User: The target is a DUF2795 domain-containing protein: MTDEEVRRMTMVHPAPGTTGDRADGSLAADLADLRLVLADQSFPARQDDLIAACLGRGTPSRLCCRLAKLSREAVYDDLGQVLADVEAAALATG

The starting nanobody, numbered sequentially along its chain, is: EVQLVESGGGLVQPGGSLRLSCAASDYSVSIYLMGWYRQAPGKGREFVAAILWDGSTYYADSVKGRFTISRDNSKNTVYLQMNSLRAEDTAVYYCAADLSRDLYKRYWGQGTQVTVSS

Predicted starting complex, target first:
Amino acid sequence: MTDEEVRRMTMVHPAPGTTGDRADGSLAADLADLRLVLADQSFPARQDDLIAACLGRGTPSRLCCRLAKLSREAVYDDLGQVLADVEAAALATG
Amino acid sequence: EVQLVESGGGLVQPGGSLRLSCAASDYSVSIYLMGWYRQAPGKGREFVAAILWDGSTYYADSVKGRFTISRDNSKNTVYLQMNSLRAEDTAVYYCAADLSRDLYKRYWGQGTQVTVSS
């Protein structure tokens, strides 16, 4: 990663919900990546179990960011429920 | 390029405590995610704890209730308070930082040794 790429990336994504580009293809790609990363996740699972799994696999923090928007109180019975809530959270933030 | 400097490791008795520090240099913007990982001899590196830009924290099950991650944004420093240490906590502890959610590169420190032995 070059210094120029780091500077550009840090300027683009300072906090959740700050960009005007709301519905882009990155959501679909992130959902596909989460399905692969969490393919062997045991259920039922809480939000922090899912984030720990992503962090342990060294995945891009973008995936962890998606999971971080889920309710910490929620308990998921399967991966489909997780992905549905990730999608809903992304659409709600714009 | 960001550099991460860990400190605070050492030798401690079971049941003891240590506080690790990780200072991020050359970067004044909020770091997206900082975390602690550890690697025992002959094992892979495993996740310990993380703190995100919004202050939310996440822990591996093996350390929940015993370890606490915290951050001082004014110093770009992250801490790991380790209480009730056990022999299985013996490892080299690494600090890691993601500067942006869209980067595929995680930056690593050089590590600090924690040894829990009676």
């Amino acid at each position: 990663m070059t210094d120029e790429e780091v500077r550009r990336m840090t300027m683009v994504h300072p906090a959740p919900g700050t960009t005007g580009d709301r519905a882009d293809g990155s959501l679909a790609a992130d959902l596909a990546d989460l399905r692969l990363v969490l393919a062997d996740q045991s259920f039922p699972a809480r939000q922090d179990d899912l984030i720990a799994a992503c962090l342990g696999r060294g995945t891009p923090s973008r995936l962890c960011c998606r999971l971080a928007k889920l309710s910490r109180e929620a308990v998921y019975d399967d991966l489909g429920q997780v992905l549905a809530d990730v999608e809903a959270a992304a659409l709600a933030t714009g | 390029e960001v550099q991460l400097v860990e400190s605070g490791g050492g030798l401690v008795q079971p049941g003891g405590s240590l506080r690790l520090s990780c200072a991020a240099s050359d970067y004044s913007v909020s770091i997206y995610l900082m975390g602690w990982y550890r690697q025992a001899p002959g094992k892979g590196r495993e996740f310990v704890a993380a703190i995100l830009w919004d202050g939310s924290t996440y822990y591996a099950d093996s350390v929940k209730g015993r370890f606490t991650i915290s951050r001082d944004n004014s110093k770009n420093t992250v801490y790991l308070q380790m209480n009730s240490l056990r022999a299985e906590d013996t490892a080299v502890y690494y600090c890691a930082a993601d500067l942006s959610r869209d980067l595929y590169k995680r930056y690593w420190g050089q590590g600090t040794q924690v040894t829990v032995s009676s």

Model: All structures and binding changes here are a model's predictions, not measurements.

User: Any binding benefit from W53D in the nanobody?

Model: No predicted benefit, no harm. Neither tryptophan nor aspartate at this CDR2 position keeps steady contact with the target, which may explain the tolerance. The pose shifts and binder Y58 stops packing against target R72. The starting design stays.

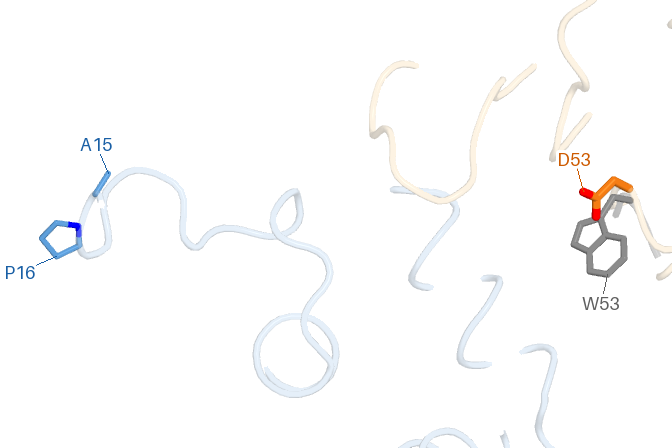
W53D is shown near target A15 and P16, with the old side chain gray, the new one orange and target residues blue. Dashes in these pictures mark polar contacts in a single prediction; the text goes by what most predictions agree on, which may be fewer bonds.

User: Any binding penalty from S56K/L103P/Y104A/Y107F?

Model: Yes, a predicted penalty, and the variant cannot be placed reliably. Binder Y104 lies against target P60 and hydrogen-bonds to R62, whereas the other three positions make little or no contact. Losing that tyrosine or constraining CDR3 with proline could hurt, but the effects cannot be separated.

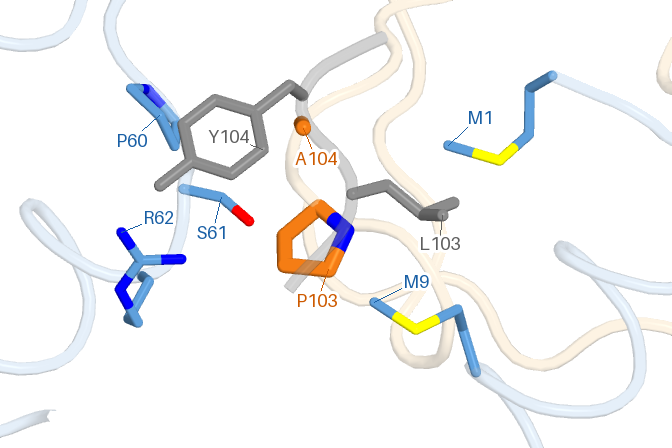
L103P and Y104A are laid onto the earlier pose, with target M1, M9, P60, S61 and R62.

User: Rate L52I as positive, negative, or null for affinity.

Model: Positive, by prediction. Both side chains only graze target A68, but the pose shifts: binder L103 now packs against target S61 and R62 and forms a backbone hydrogen bond with S61, while binder Y58 loses its packing on target R72. The gain from this CDR2 mutation therefore looks indirect. This becomes the best design so far.

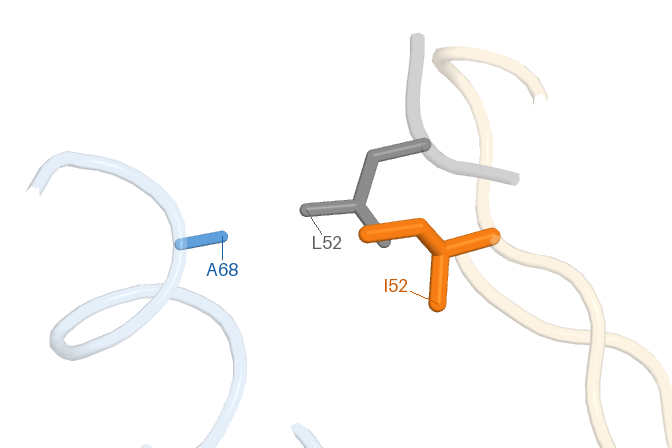
L52I is shown beside target A68.

User: Any binding benefit from adding D98R?

Model: None. It's a large predicted liability, leaving no dependable pose. In CDR3, D98 hydrogen-bonds to both the backbone and side chain of target S61. Arginine is much longer and donates hydrogen bonds where aspartate accepts them, so it probably cannot reproduce that fit.

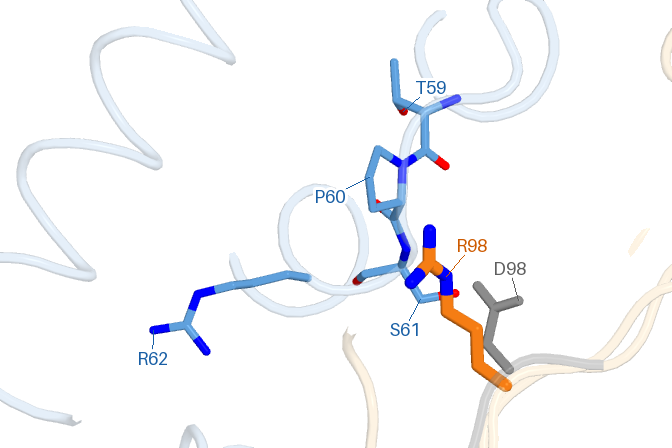
D98R is laid onto the earlier pose, with target T59, P60, S61 and R62.

User: Any binding penalty from Y32F/I52M/R101S/Y104I?

Model: Yes, a computed penalty, with the pose uncertain. Isoleucine cannot keep the hydrogen bond from binder Y104 to target R62, and Y32F removes a hydroxyl from a ring resting on target S61 and C65. Either could matter, though no mutation is isolated.

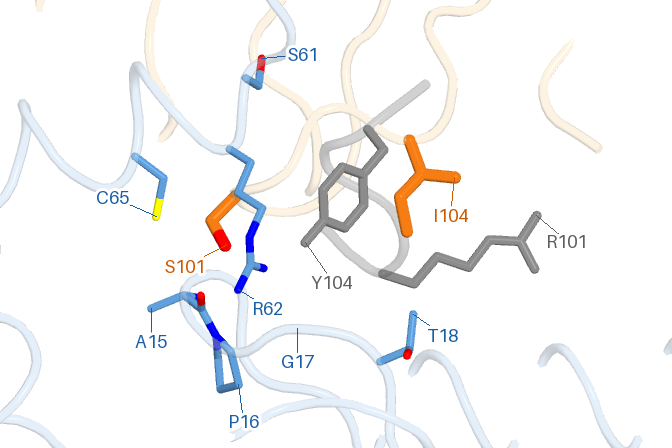
Y104I and R101S are overlaid on the earlier pose, with target residues including S61, R62 and C65.

User: Is S100T positive, negative, or null for affinity?

Model: Null, as modelled. The pose moves, but neither serine nor threonine at this CDR3 position holds a target contact, so the extra methyl group seems to have little to act on. S100 stays.

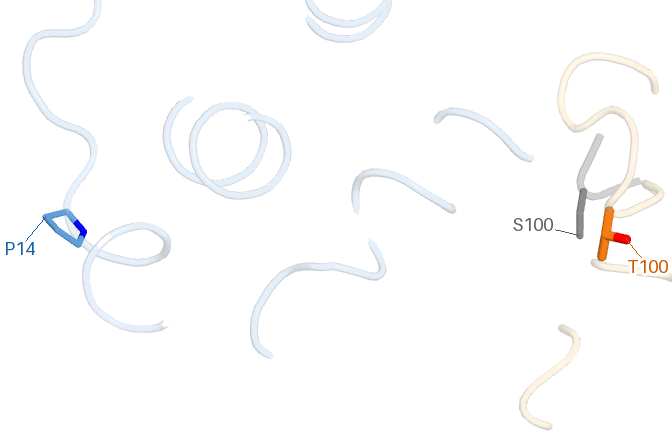
S100T is shown near target P14.

User: Any binding benefit from S28V/V29Q/L33K/Y104R?

Model: None. Predicted binding is far worse, and no clear pose emerges. Binder S28 and V29 have no stable contacts to lose. However, L33K puts a charge where leucine brushes target L55 and S61, and Y104R replaces a partner of target R62 with a like charge. Both are plausible causes.

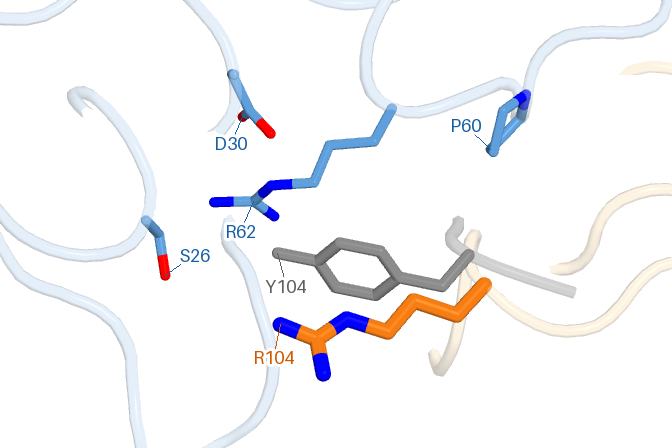
Y104R is laid onto the earlier pose, with target S26, D30, P60 and R62.

User: Any binding penalty from L33I/Y58W/L103N/Y104R?

Model: Yes, a large predicted penalty, with no reliable placement. In the best design so far, binder Y58 packs against target D48, I51 and L55, and binder L103 against target S61, R62 and C65. A bulkier ring and a short polar side chain could disturb both patches, while R104 may again repel target R62.

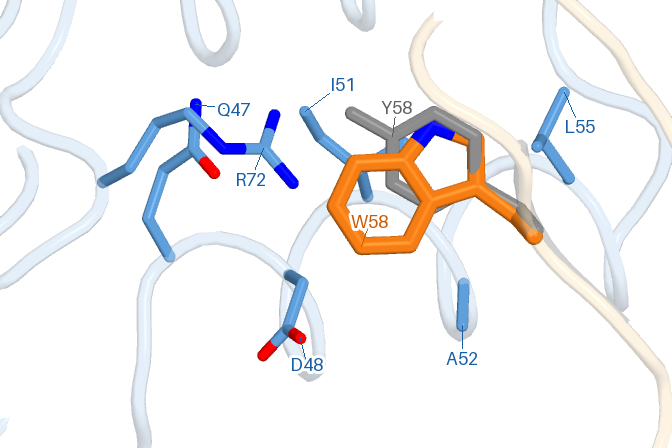
Y58W is overlaid on the earlier pose, with target Q47, D48, I51, A52, L55 and R72.

User: Rate Y32R as positive, negative, or null for affinity.

Model: Strongly negative, by prediction. This CDR1 tyrosine rests on S61 and C65 of a target helix. The variant has no trustworthy pose, but arginine presumably sacrifices the ring's fit and brings positive charge near target R62.

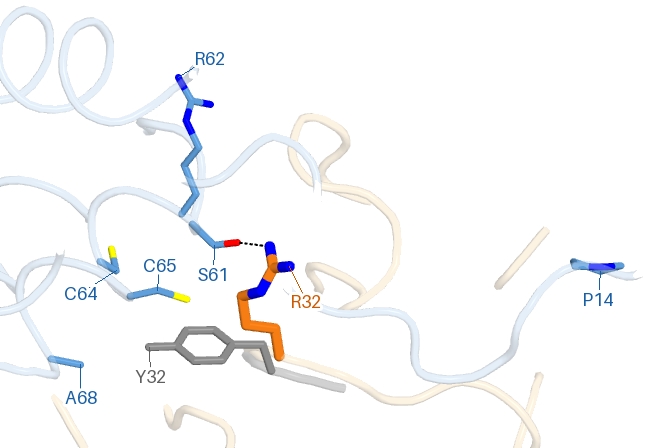
Y32R is shown with target P14, S61, R62, C64, C65 and A68.

User: Any binding benefit from L33Y?

Model: None. It's a major liability in the prediction, and the pose is unresolved. Binder L33, in CDR1, only lightly touches target L55 and S61. Light contact need not mean spare room, and tyrosine may be too large or too polar here.

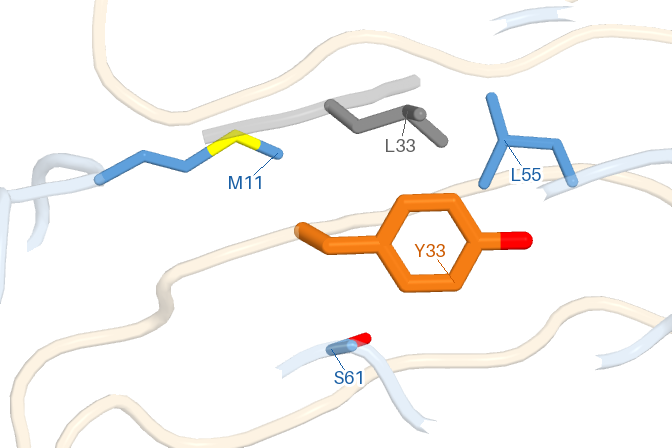
L33Y is shown with target M11, L55 and S61.

User: Any binding penalty from D98L?

Model: Yes, a heavy computed penalty, without a settled pose. Leucine is close to aspartate in shape, but its side chain cannot hydrogen-bond to target S61. Together with D98R, this suggests that the position needs a short hydrogen-bond acceptor.

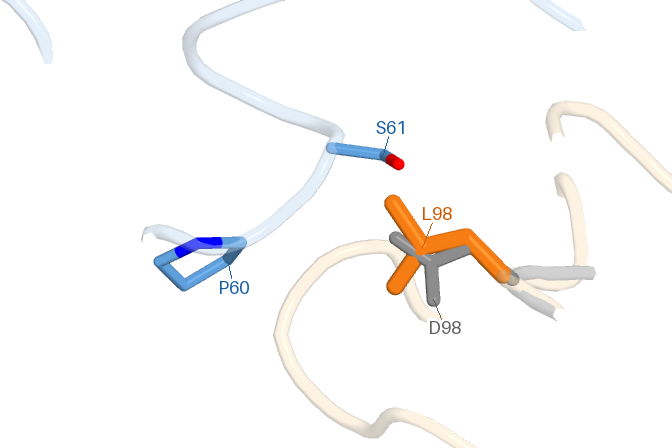
D98L is laid onto the earlier pose beside target P60 and S61.

User: Is L103Q positive, negative, or null for affinity?

Model: Negative, as modelled. Binder L103 makes backbone hydrogen bonds with target S61 and R62 and packs against both, plus C65. Glutamine has the same backbone groups, so its amide may simply suit that packing less well, though the pose is too uncertain to tell.

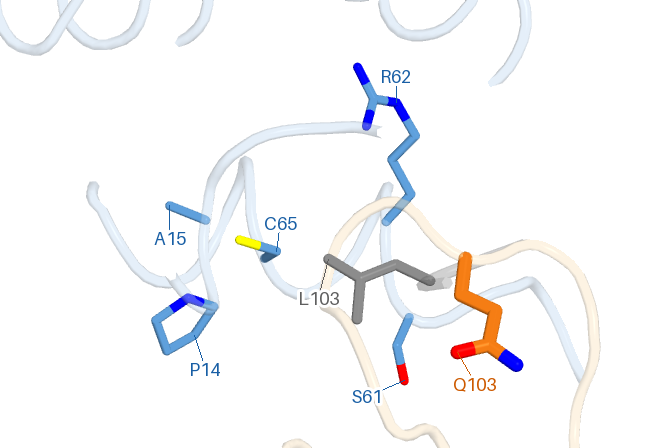
L103Q is overlaid on the earlier pose, with target P14, A15, S61, R62 and C65.

User: Any binding benefit from S28T?

Model: No benefit and no harm are expected. This CDR1 position makes no lasting target contact with either small hydroxyl side chain, and the mutation is not kept.

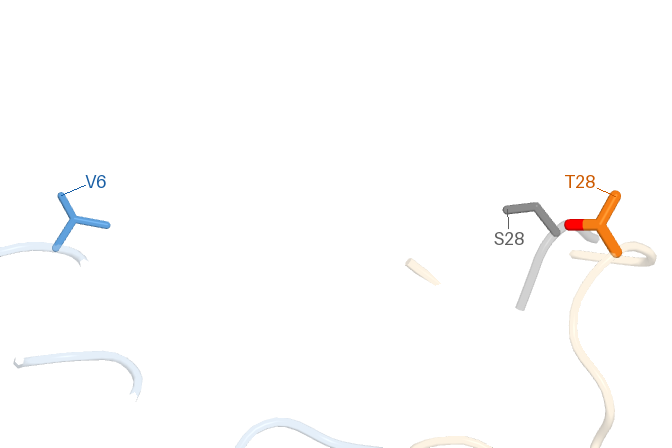
S28T is shown near target V6.

User: Any binding penalty from R101L?

Model: None predicted, and no bonus either. Binder R101 contacts target R62 and C65 in the starting design, but has no steady partner once L52I is present. Leucine finds none either, despite a shift in pose, and R101 stays.

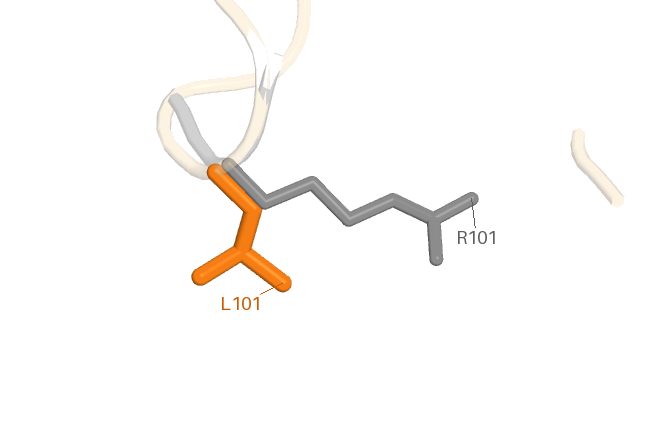
R101L is shown with the old binder laid onto the new pose and no target residue close enough to draw.

User: Rate S28P/Y58N/S100D/R106G as positive, negative, or null for affinity.

Model: Strongly negative in the prediction, with no dependable pose. Y58N removes the ring covering target D48, I51 and L55, and R106G removes the side chain that hydrogen-bonds to the backbone of target T59. These seem likelier causes than the two mutations without contacts to lose, but neither is tested alone.

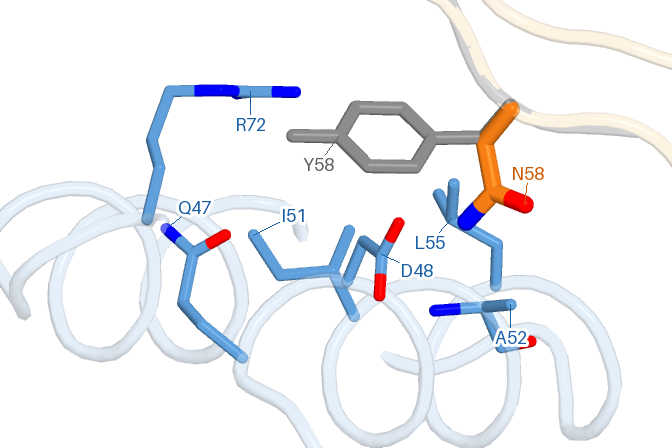
Y58N is laid onto the earlier pose, with target Q47, D48, I51, A52, L55 and R72.

User: Any binding benefit from Y104D?

Model: Yes, a predicted benefit. Tyrosine hydrogen-bonds to and packs against target R62, whereas aspartate forms a salt bridge with it in a shifted pose. Charge pairing probably explains the gain, consistent with the poor showing of both variants containing Y104R. The best design so far is now L52I/Y104D.

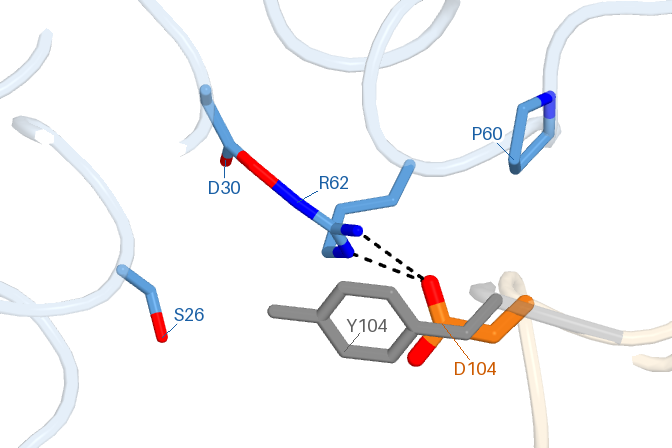
Y104D is shown with target S26, D30, P60 and R62.

User: Any binding penalty from adding L103I?

Model: Yes, a modelled penalty. Isoleucine still packs against target S61 and R62, but the backbone hydrogen bonds to both disappear. Its branch close to the main chain may keep CDR3 from lining up with the target, so hydrophobicity alone seems insufficient.

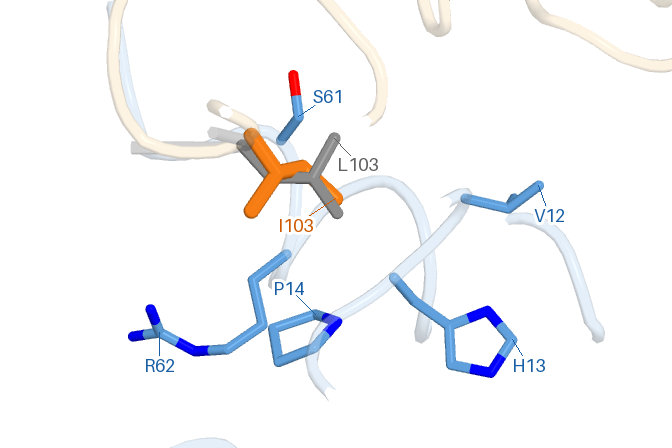
L103I is shown with the old binder laid onto the new pose, near target V12, H13, P14, S61 and R62.

User: Is W53D/T57S/R101S/L103K positive, negative, or null for affinity?

Model: Strongly positive, by prediction, and all four mutations are kept. Binder K103 retains the backbone hydrogen bonds and packing with target S61 and R62 and also reaches C65, perhaps helped by its long unbranched chain. Binder S57 makes a backbone hydrogen bond to target R72, where T57 has no steady contact in the preceding design. Binder positions 53 and 101 remain without stable partners. W53D alone is neutral in the starting design, but no single mutation can be credited here.

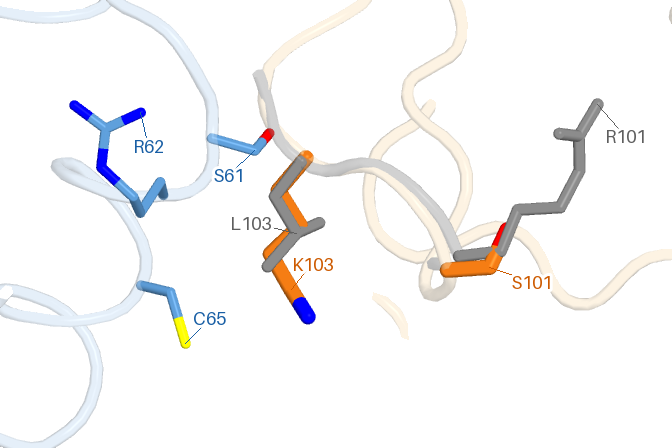
L103K and R101S are shown with target S61, R62 and C65.

User: Any binding benefit from D104W on top of that?

Model: None. It's a predicted liability. Tryptophan lies against target P60 and R62 but gives up the salt bridge to R62. The added surface apparently does not make up for the lost charge pair, so binder D104 stays.

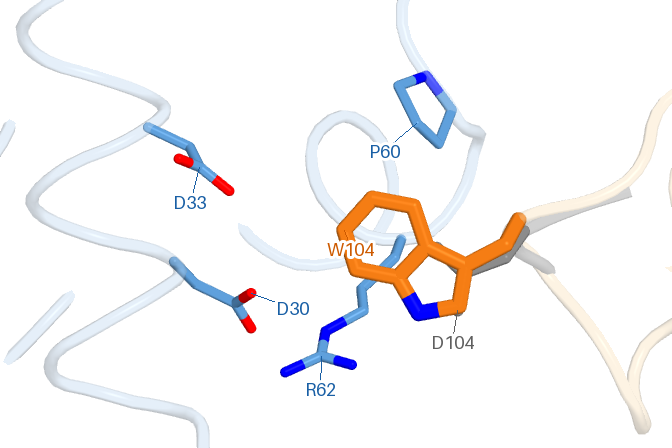
D104W is shown with target D30, D33, P60 and R62.

User: Which design is best overall?

Model: L52I/W53D/T57S/R101S/L103K/Y104D, which has a confidently modelled interface and far better predicted binding than the start: EVQLVESGGGLVQPGGSLRLSCAASDYSVSIYLMGWYRQAPGKGREFVAAIIDDGSSYYADSVKGRFTISRDNSKNTVYLQMNSLRAEDTAVYYCAADLSSDKDKRYWGQGTQVTVSS

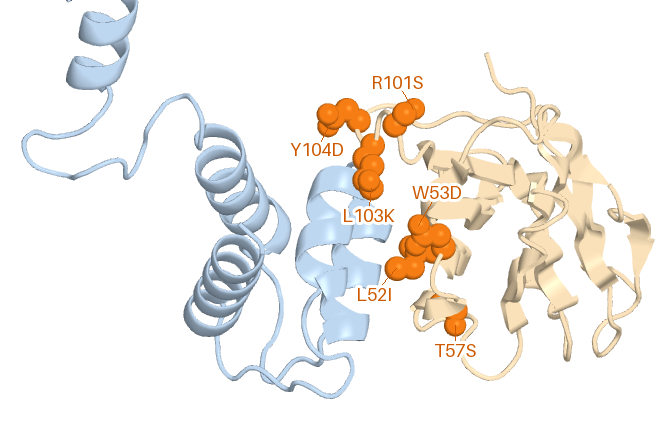
The final complex is shown with the target pale blue, the binder pale orange and side chains that differ from the start as orange spheres.

User: What does this target want from a binder?

Model: The predictions favor a CDR3 that grips target T59 through C65. On the binder, that means aspartate at 98 to hydrogen-bond with target S61, aspartate at 104 to pair with target R62, and a residue at 103 that packs while preserving backbone hydrogen bonds, as leucine and lysine do. Binder R106 adds a hydrogen bond to the backbone of target T59, and the ring of binder Y32 covers target S61 and C65.

Along the target helix from D48 to G56, the favored design packs with binder L33, F47 and Y58. Binder Y37 hydrogen-bonds to the backbone of target L55, and binder K64 pairs with target D49, though the framework positions are untested. In CDR2, the predictions favor isoleucine at 52, and the backbone of S57 reaches target R72.

They argue against arginine or leucine at binder 98, arginine at 32, tyrosine at 33, glutamine or isoleucine at 103, and tryptophan at 104. Arginine at 104 and replacing Y58 also look unfavorable, but only from combined mutations. Binder positions 28, 53, 100 and 101 each tolerate the single mutation tried and appear to offer the most freedom.